The target is a bacterial DUF4258 domain-containing protein, possibly a single domain of it. The site is mostly a surface of strands, where a hydrophobic patch lies among charged side chains. The binder is a nanobody, numbered sequentially along its chain.

Target: MGMAEENLLTTAVSIEGGTIRLTAERWRHITERHPELSGLRDEVMQAVADPSRLLDGNAGERLAIREVEPGKVIVVAYQEGEPDGFVATAFLRLF

Starting binder: DVQLVESGGGLVQPGGSLRLSCAASESIDEDDFTAWYRQGPGEQRELVAVIISDDDKFYADSVKGRFTISRDNAKNMVYLLMSNLRPEDTAVYYCNRGFSGPWGQGTQVTVSS

The two are predicted to dock like this:
Amino acid sequence: MGMAEENLLTTAVSIEGGTIRLTAERWRHITERHPELSGLRDEVMQAVADPSRLLDGNAGERLAIREVEPGKVIVVAYQEGEPDGFVATAFLRLF
Amino acid sequence: DVQLVESGGGLVQPGGSLRLSCAASESIDEDDFTAWYRQGPGEQRELVAVIISDDDKFYADSVKGRFTISRDNAKNMVYLLMSNLRPEDTAVYYCNRGFSGPWGQGTQVTVSS
Repeated sequence: MGMAEENLLTTAVSIEGGTIRLTAERWRHITERHPELSGLRDEVMQAVADPSRLLDGNAGERLAIREVEPGKVIVVAYQEGEPDGFVATAFLRLF
Repeated sequence: DVQLVESGGGLVQPGGSLRLSCAASESIDEDDFTAWYRQGPGEQRELVAVIISDDDKFYADSVKGRFTISRDNAKNMVYLLMSNLRPEDTAVYYCNRGFSGPWGQGTQVTVSS
């Protein structure tokens, strides 16, 4: 449904200078599938803004990876785009 | 725990191709992160490719355009198709569902004339 994407929660500026939006619908989806992220929204957006590692996908897709503390990594898949990009999904990996 | 086993490595000439396989012990589900890493002689392990879904595939700059990650959920397999191989691609290749151990034995790829 396109209406949920209009409920903007926050943005970050990616390392490429693009504005990347996080919508309420995407955040709800992320936290329903990955409940461990529900208190970590700022860290998700920090990973977009200042990743430790960035990988390229197709057609403007990016994978941002940020170690938030030893043994804990946040991974964010996001889309660059015009006028704005968006966060597609995120999850936490421990080691 | 899901066990991951790498295979498909070998000796290949520059410009050649190999397909690596990563066999998983359990079904792969949506949002399952699987990654290929490699470690060359005297080097740190580096992340080269990630698959999250059939539509969400990501590559390091060093391999983009030459390597293709894919998966076959019916067989619980993740693959790395490596094309136009170069001597600097020589490494032990590992698949993993995280960013640190435990690591499998890996599979050796050697690119040499």

At the start, binder residues Phe33, Leu47, Val50, Ile52, Phe58 and Phe99 cover the patch, which includes target Leu55, Leu63, Ile65 and Phe91. All structures and outcomes here are computed, and none has been measured. Each mutant is built from the best design so far and compared with it.

Q: Would Phe33→Trp in the binder's CDR1 hurt binding?

A: Yes, it is predicted to hurt. Phe33 rests against target Phe91, whereas Trp meets target Ile65 and Arg93 instead. The larger ring apparently gives up a favorable aromatic pairing.

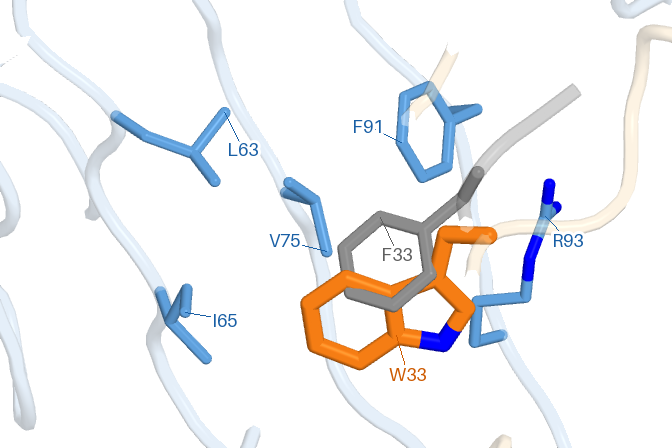
Phe33→Trp near target Ile65, Phe91 and Arg93, with the old side chain gray, the new one orange and target residues blue. In every panel, a dashed line is a polar contact in that particular model; the text follows the consensus of the predictions, so the two can differ.

Q: What would you expect from Tyr59→Leu in CDR2?

A: Expect weaker binding, by prediction. Both residues make the same backbone-to-backbone hydrogen bond with target Asp56, so the contacts do not explain the drop.

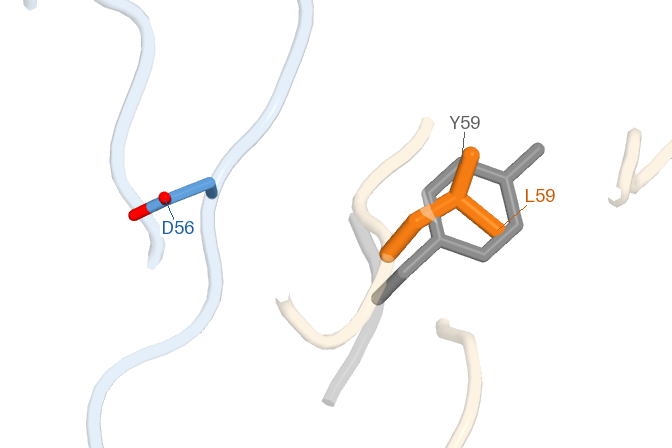
Tyr59→Leu beside target Asp56.

Q: How does combining Phe33→Trp with Ser100→Gly in CDR3 affect recognition?

A: Predicted recognition suffers badly, and no reliable bound arrangement emerges. The original residues touch target Phe91 and Phe95, respectively. Since Trp33 alone costs less, losing the serine's contact or loosening CDR3 may add to the damage.

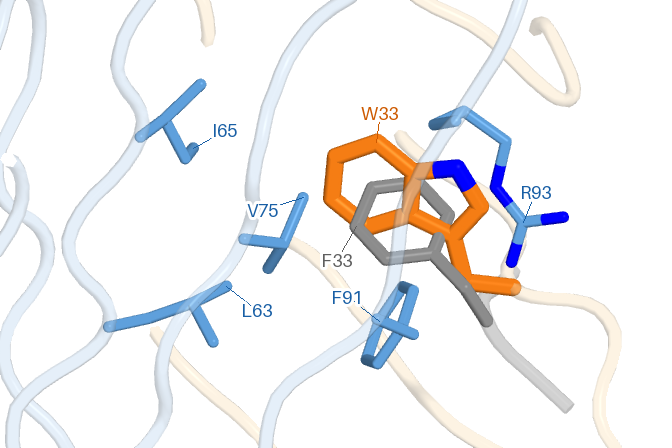
Phe33→Trp near target Ile65, Phe91 and Arg93.

Q: Is Phe33→Trp with Phe58→Tyr in CDR2 an upgrade?

A: No, a large predicted downgrade, leaving the binder's placement uncertain. Phe58 normally lies against target Leu55, Asp56, Gly57, Glu61, Arg62 and Leu63. An added hydroxyl may fit poorly there, though Tyr58 is not tested alone.

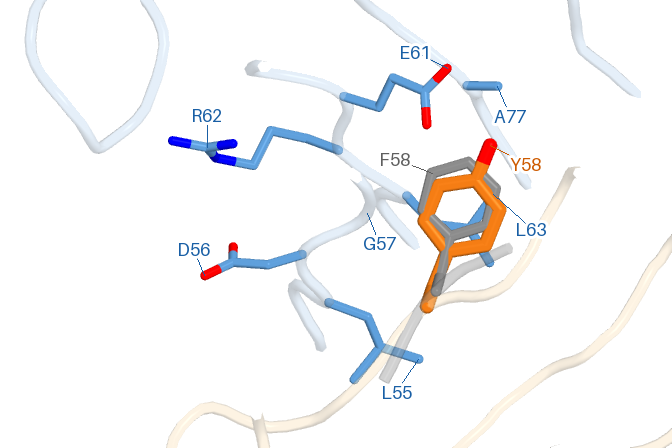
Phe58→Tyr among target Leu55, Gly57, Glu61 and Leu63.

Q: Would Phe58→Leu weaken the binder's hold?

A: Yes, it is predicted to hurt greatly, with no dependable complex. Leucine is still hydrophobic, but probably cannot replace a flat ring spanning the target's Leu55 to Leu63 stretch.

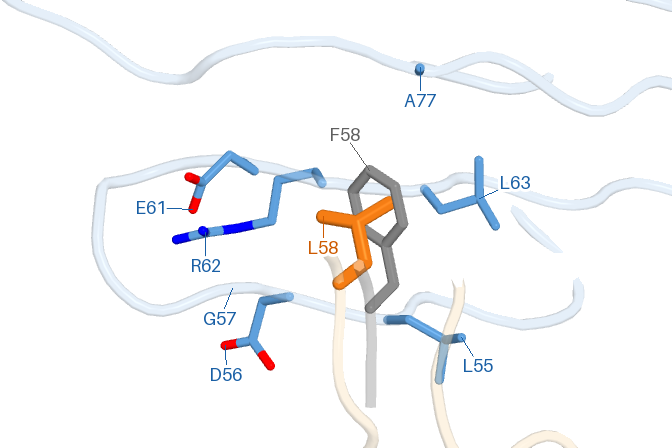
Phe58→Leu among target Leu55, Gly57, Glu61 and Leu63.

Q: What should you expect from Glu30→Trp with Asp31→Gly in CDR1?

A: Expect stronger modelled binding, and both changes are carried forward. The two acids form salt bridges with target Arg33, while neither replacement keeps a stable target contact. However, binder Asp32 now settles against target Phe91. The loop may sit better this way, but neither change can be credited alone.

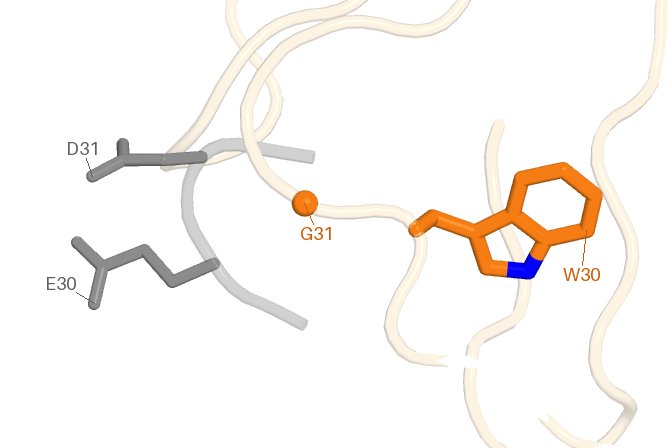
Glu30→Trp and Asp31→Gly, with the old binder laid onto the new pose and no target residue close enough to draw.

Q: With Trp30 and Gly31 in place, what does Phe33→Trp do to recognition?

A: Recognition suffers severely in the prediction. Phe33 still leans on target Phe91, and with Trp no convincing complex forms. The altered loop seems no more able to accommodate the bigger ring.

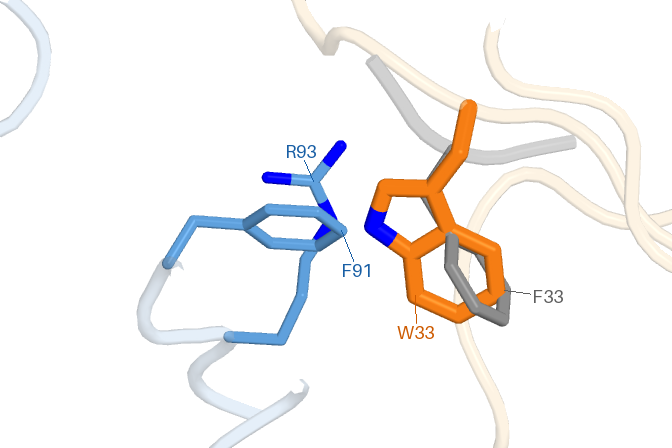
Phe33→Trp laid onto the earlier design's pose, near target Phe91 and Arg93.

Q: Is Asp32→Asn with Phe58→Trp an upgrade?

A: No, a steep computed downgrade, without a trustworthy bound position. Asp32 touches target Phe91 and forms a salt bridge with target Arg93, which neutral Asn cannot do. Trp may also crowd the space Phe58 fills beside target Leu55 and Leu63. Either change, or both, could be responsible.

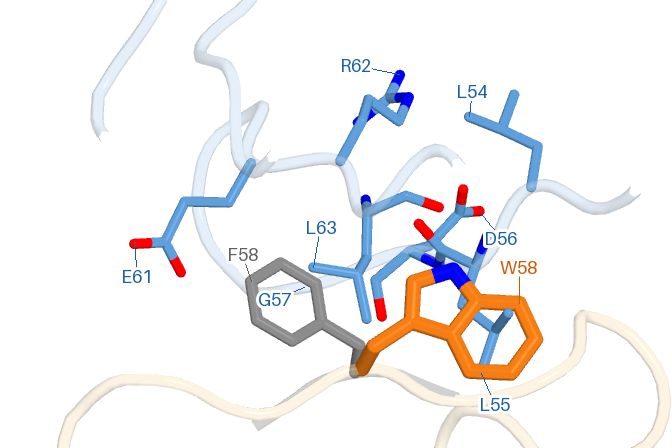
Phe58→Trp laid onto the earlier design's pose, near target Leu55, Glu61 and Leu63.

Q: Would Ile52→Arg in CDR2 hurt how the binder sticks?

A: Yes, it is predicted to hurt a great deal. Ile52 nestles against target Leu63 and Phe91, while Arg only grazes target Ala77 and Thr89. Binder Asp32 also loses its contact with target Phe91. A long, charged side chain probably suits this oily spot poorly.

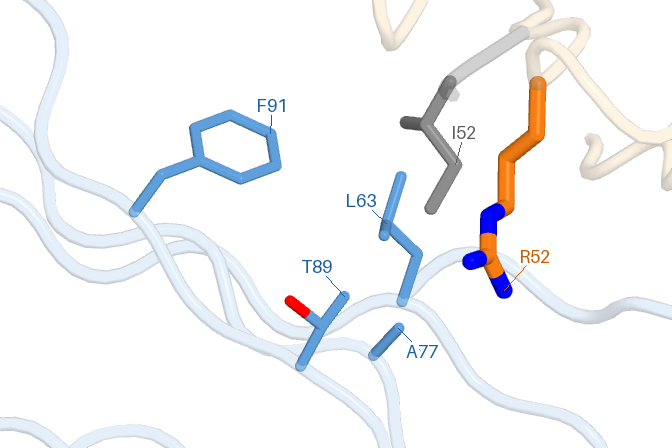
Ile52→Arg near target Leu63, Ala77, Thr89 and Phe91.

Q: What would you expect if CDR3 carried Arg97→Trp?

A: Expect lower predicted affinity. Arg97 makes a hydrogen bond involving backbone with target Arg93, but Trp finds no lasting partner. Binder Ile52 also leaves target Phe91, suggesting that the disturbance spreads.

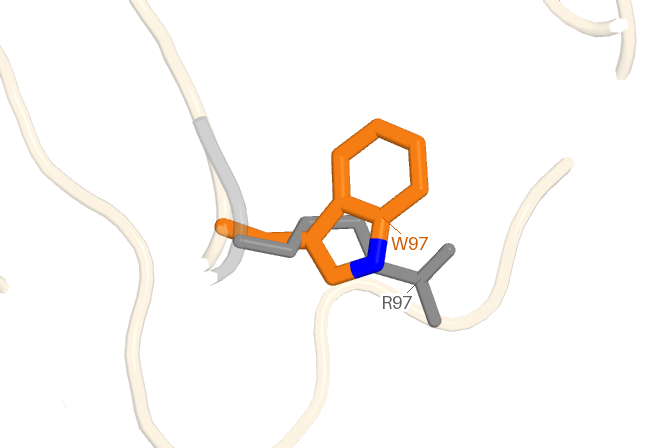
Arg97→Trp, with no target residue close enough to draw.

Q: How is recognition affected by Lys57→Gln in CDR2?

A: Modelled recognition improves, and Gln57 is kept. Lys only brushes target Asp56, Gly57 and Asn58, and Gln brushes the first two. Meanwhile, binder Lys64 in the framework gains a hydrogen bond to the backbone of target Gly57, so the benefit may be indirect.

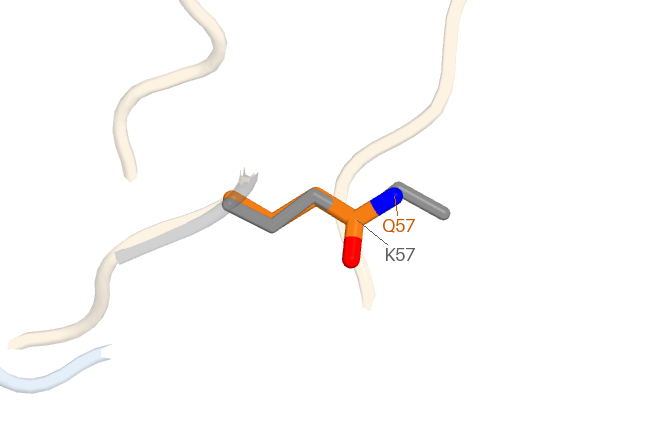
Lys57→Gln, with no target residue close enough to draw.

Q: Is Phe33→Trp an upgrade now that Gln57 is present?

A: No, a major predicted downgrade. Here Phe33 contacts both target Phe91 and Arg93, and Trp again leaves the binder without a credible placement. The position seems to have little room for extra bulk.

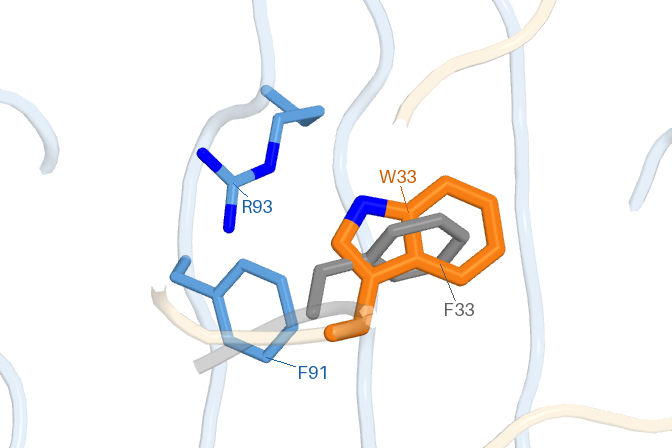
Phe33→Trp near target Phe91 and Arg93.

Q: Would Phe58→Pro hurt binding?

A: Yes, the predicted harm is large, and the complex becomes uncertain. Proline removes the ring lying across target Leu55, Gly57 and Leu63. It may also distort the binder's backbone next to Tyr59, which bonds to target Asp56.

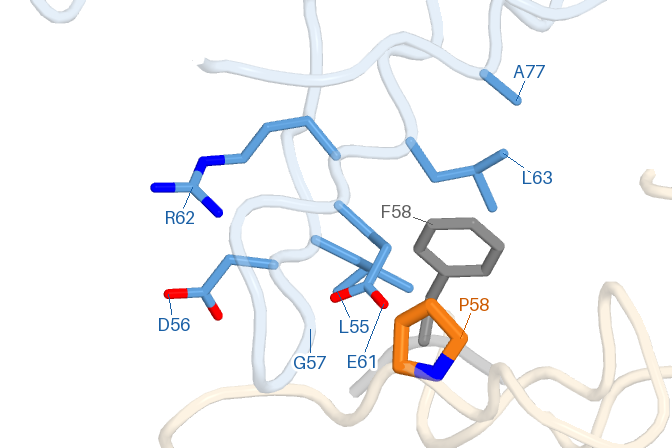
Phe58→Pro among target Leu55, Gly57, Glu61 and Leu63.

Q: What would you expect from Tyr59→Lys?

A: Expect weaker computed binding. The backbone hydrogen bond with target Asp56 survives, but binder Lys64 loses its bond to target Gly57. The tyrosine ring may help hold this part of the binder in shape.

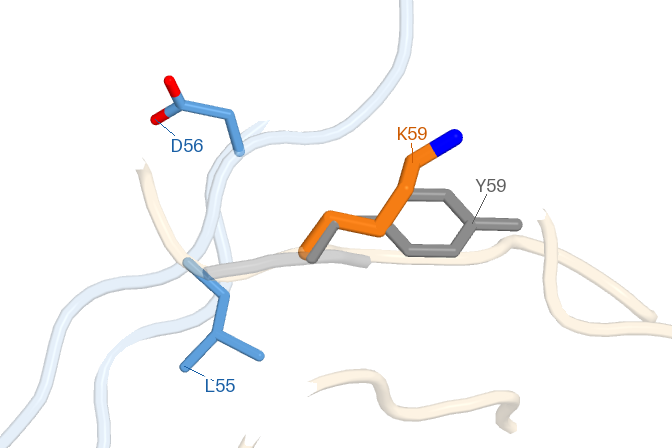
Tyr59→Lys near target Leu55 and Asp56.

Q: Can you help me understand the effect of Ser53→Pro in CDR2?

A: Predicted recognition looks essentially the same, and the change is not kept. Ser53 has no consistent target contact, and Pro just skims target Arg33. Binder Ile52 loses its contact with target Leu63 at no evident net cost.

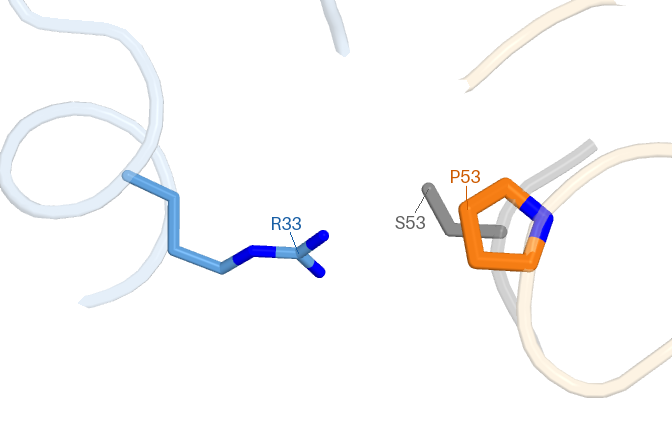
Ser53→Pro near target Arg33.

Q: Is Tyr59→Leu an upgrade on the design carrying Trp30, Gly31 and Gln57?

A: No, a large predicted downgrade, with no well-defined complex. Tyr59 bonds to target Asp56 through backbone atoms that Leu also has, so a structural role for the ring is again plausible.

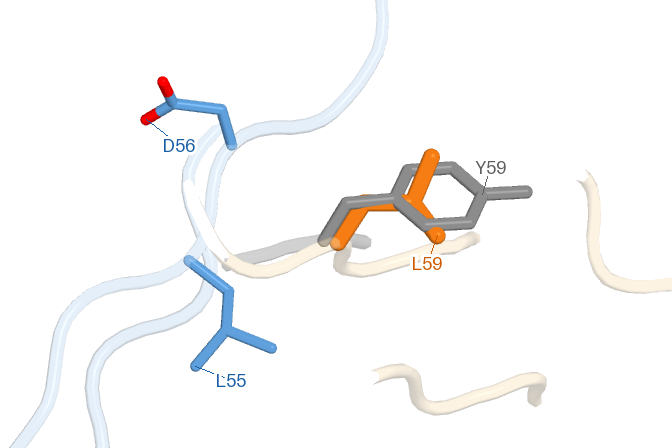
Tyr59→Leu laid onto the earlier design's pose, near target Leu55 and Asp56.

Q: Would Asp56→Arg in the binder's CDR2 hurt?

A: No, it is predicted to help, and Arg56 is carried forward. Binder Asp56 puts a negative charge close to target Glu61, whereas Arg forms a salt bridge with it. Turning repulsion into attraction probably explains the gain, even though binder Ile52 slips off target Leu63.

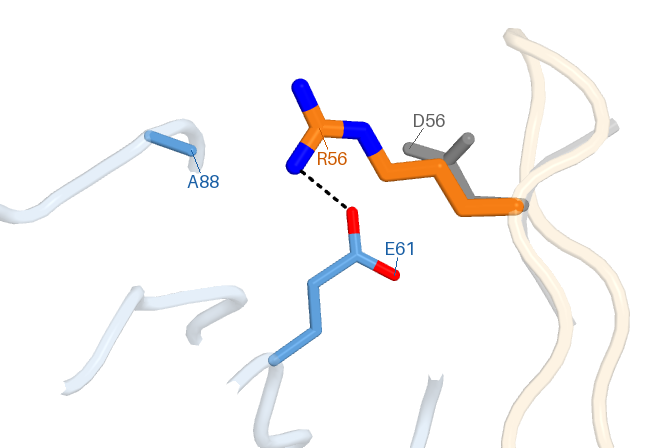
Asp56→Arg near target Glu61 and Ala88.

Q: What would you expect from Phe58→Lys?

A: Expect much weaker predicted binding, with no reliable docking position. Although target Asp56 and Glu61 are nearby, a flexible positive side chain apparently cannot replace the ring's broad contact, which includes target Leu55 and Leu63.

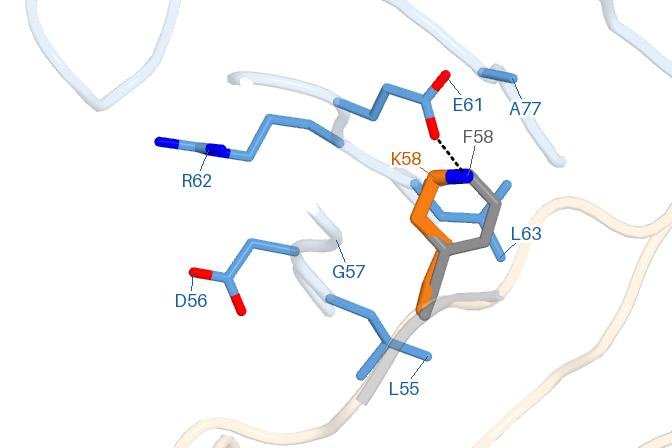
Phe58→Lys among target Leu55, Asp56, Glu61 and Leu63.

The best design overall carries Glu30→Trp, Asp31→Gly, Asp56→Arg and Lys57→Gln. It is predicted to bind far better than the starting nanobody, and its interface is modelled with confidence.

Final binder: DVQLVESGGGLVQPGGSLRLSCAASESIDWGDFTAWYRQGPGEQRELVAVIISDDRQFYADSVKGRFTISRDNAKNMVYLLMSNLRPEDTAVYYCNRGFSGPWGQGTQVTVSS

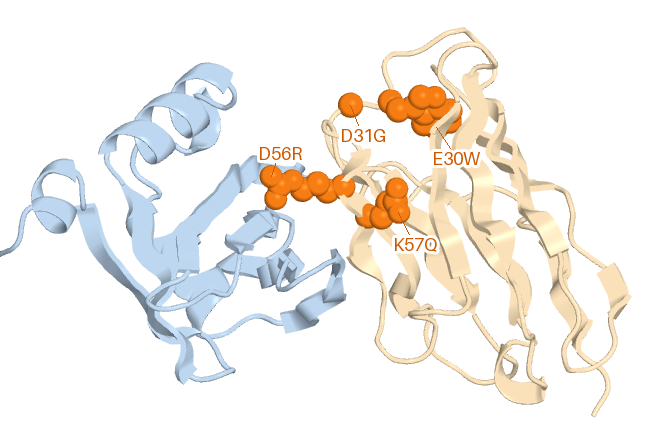
The whole final complex, with the target pale blue, the binder pale orange and side chains that differ from the start as orange spheres.

The predictions favor a binder that covers the target's hydrophobic patch with closely fitting nonpolar side chains. Binder Phe58 spans the target's Leu55 to Leu63 stretch, while Phe33 and Ile52 meet target Phe91. Binder Leu47 and Val50 cover target Leu55, and Phe99 lies on target Ile65, Val73, Val75, Arg93 and Phe95, though these three binder positions are never varied.

Around that core, the predictions favor complementary charges and hydrogen bonds. Binder Arg56 pairs with target Glu61, and binder Asp32 with target Arg93, although the need for Asp32 is not tested alone. Binder Tyr59, Lys64 and Arg97 bond to target Asp56, Gly57 and Arg93, respectively. Neutral Gln is preferred to Lys at binder position 57, and the salt bridges to target Arg33 appear dispensable when Trp30 and Gly31 come together.

The changes to avoid, by prediction, are Trp at binder position 33 or 97, Arg at 52, Leu or Lys at 59, and an acid facing target Glu61. Above all, the predictions favor keeping binder Phe58: Leu, Pro and Lys each fare far worse alone, as do Tyr and Trp alongside a second change.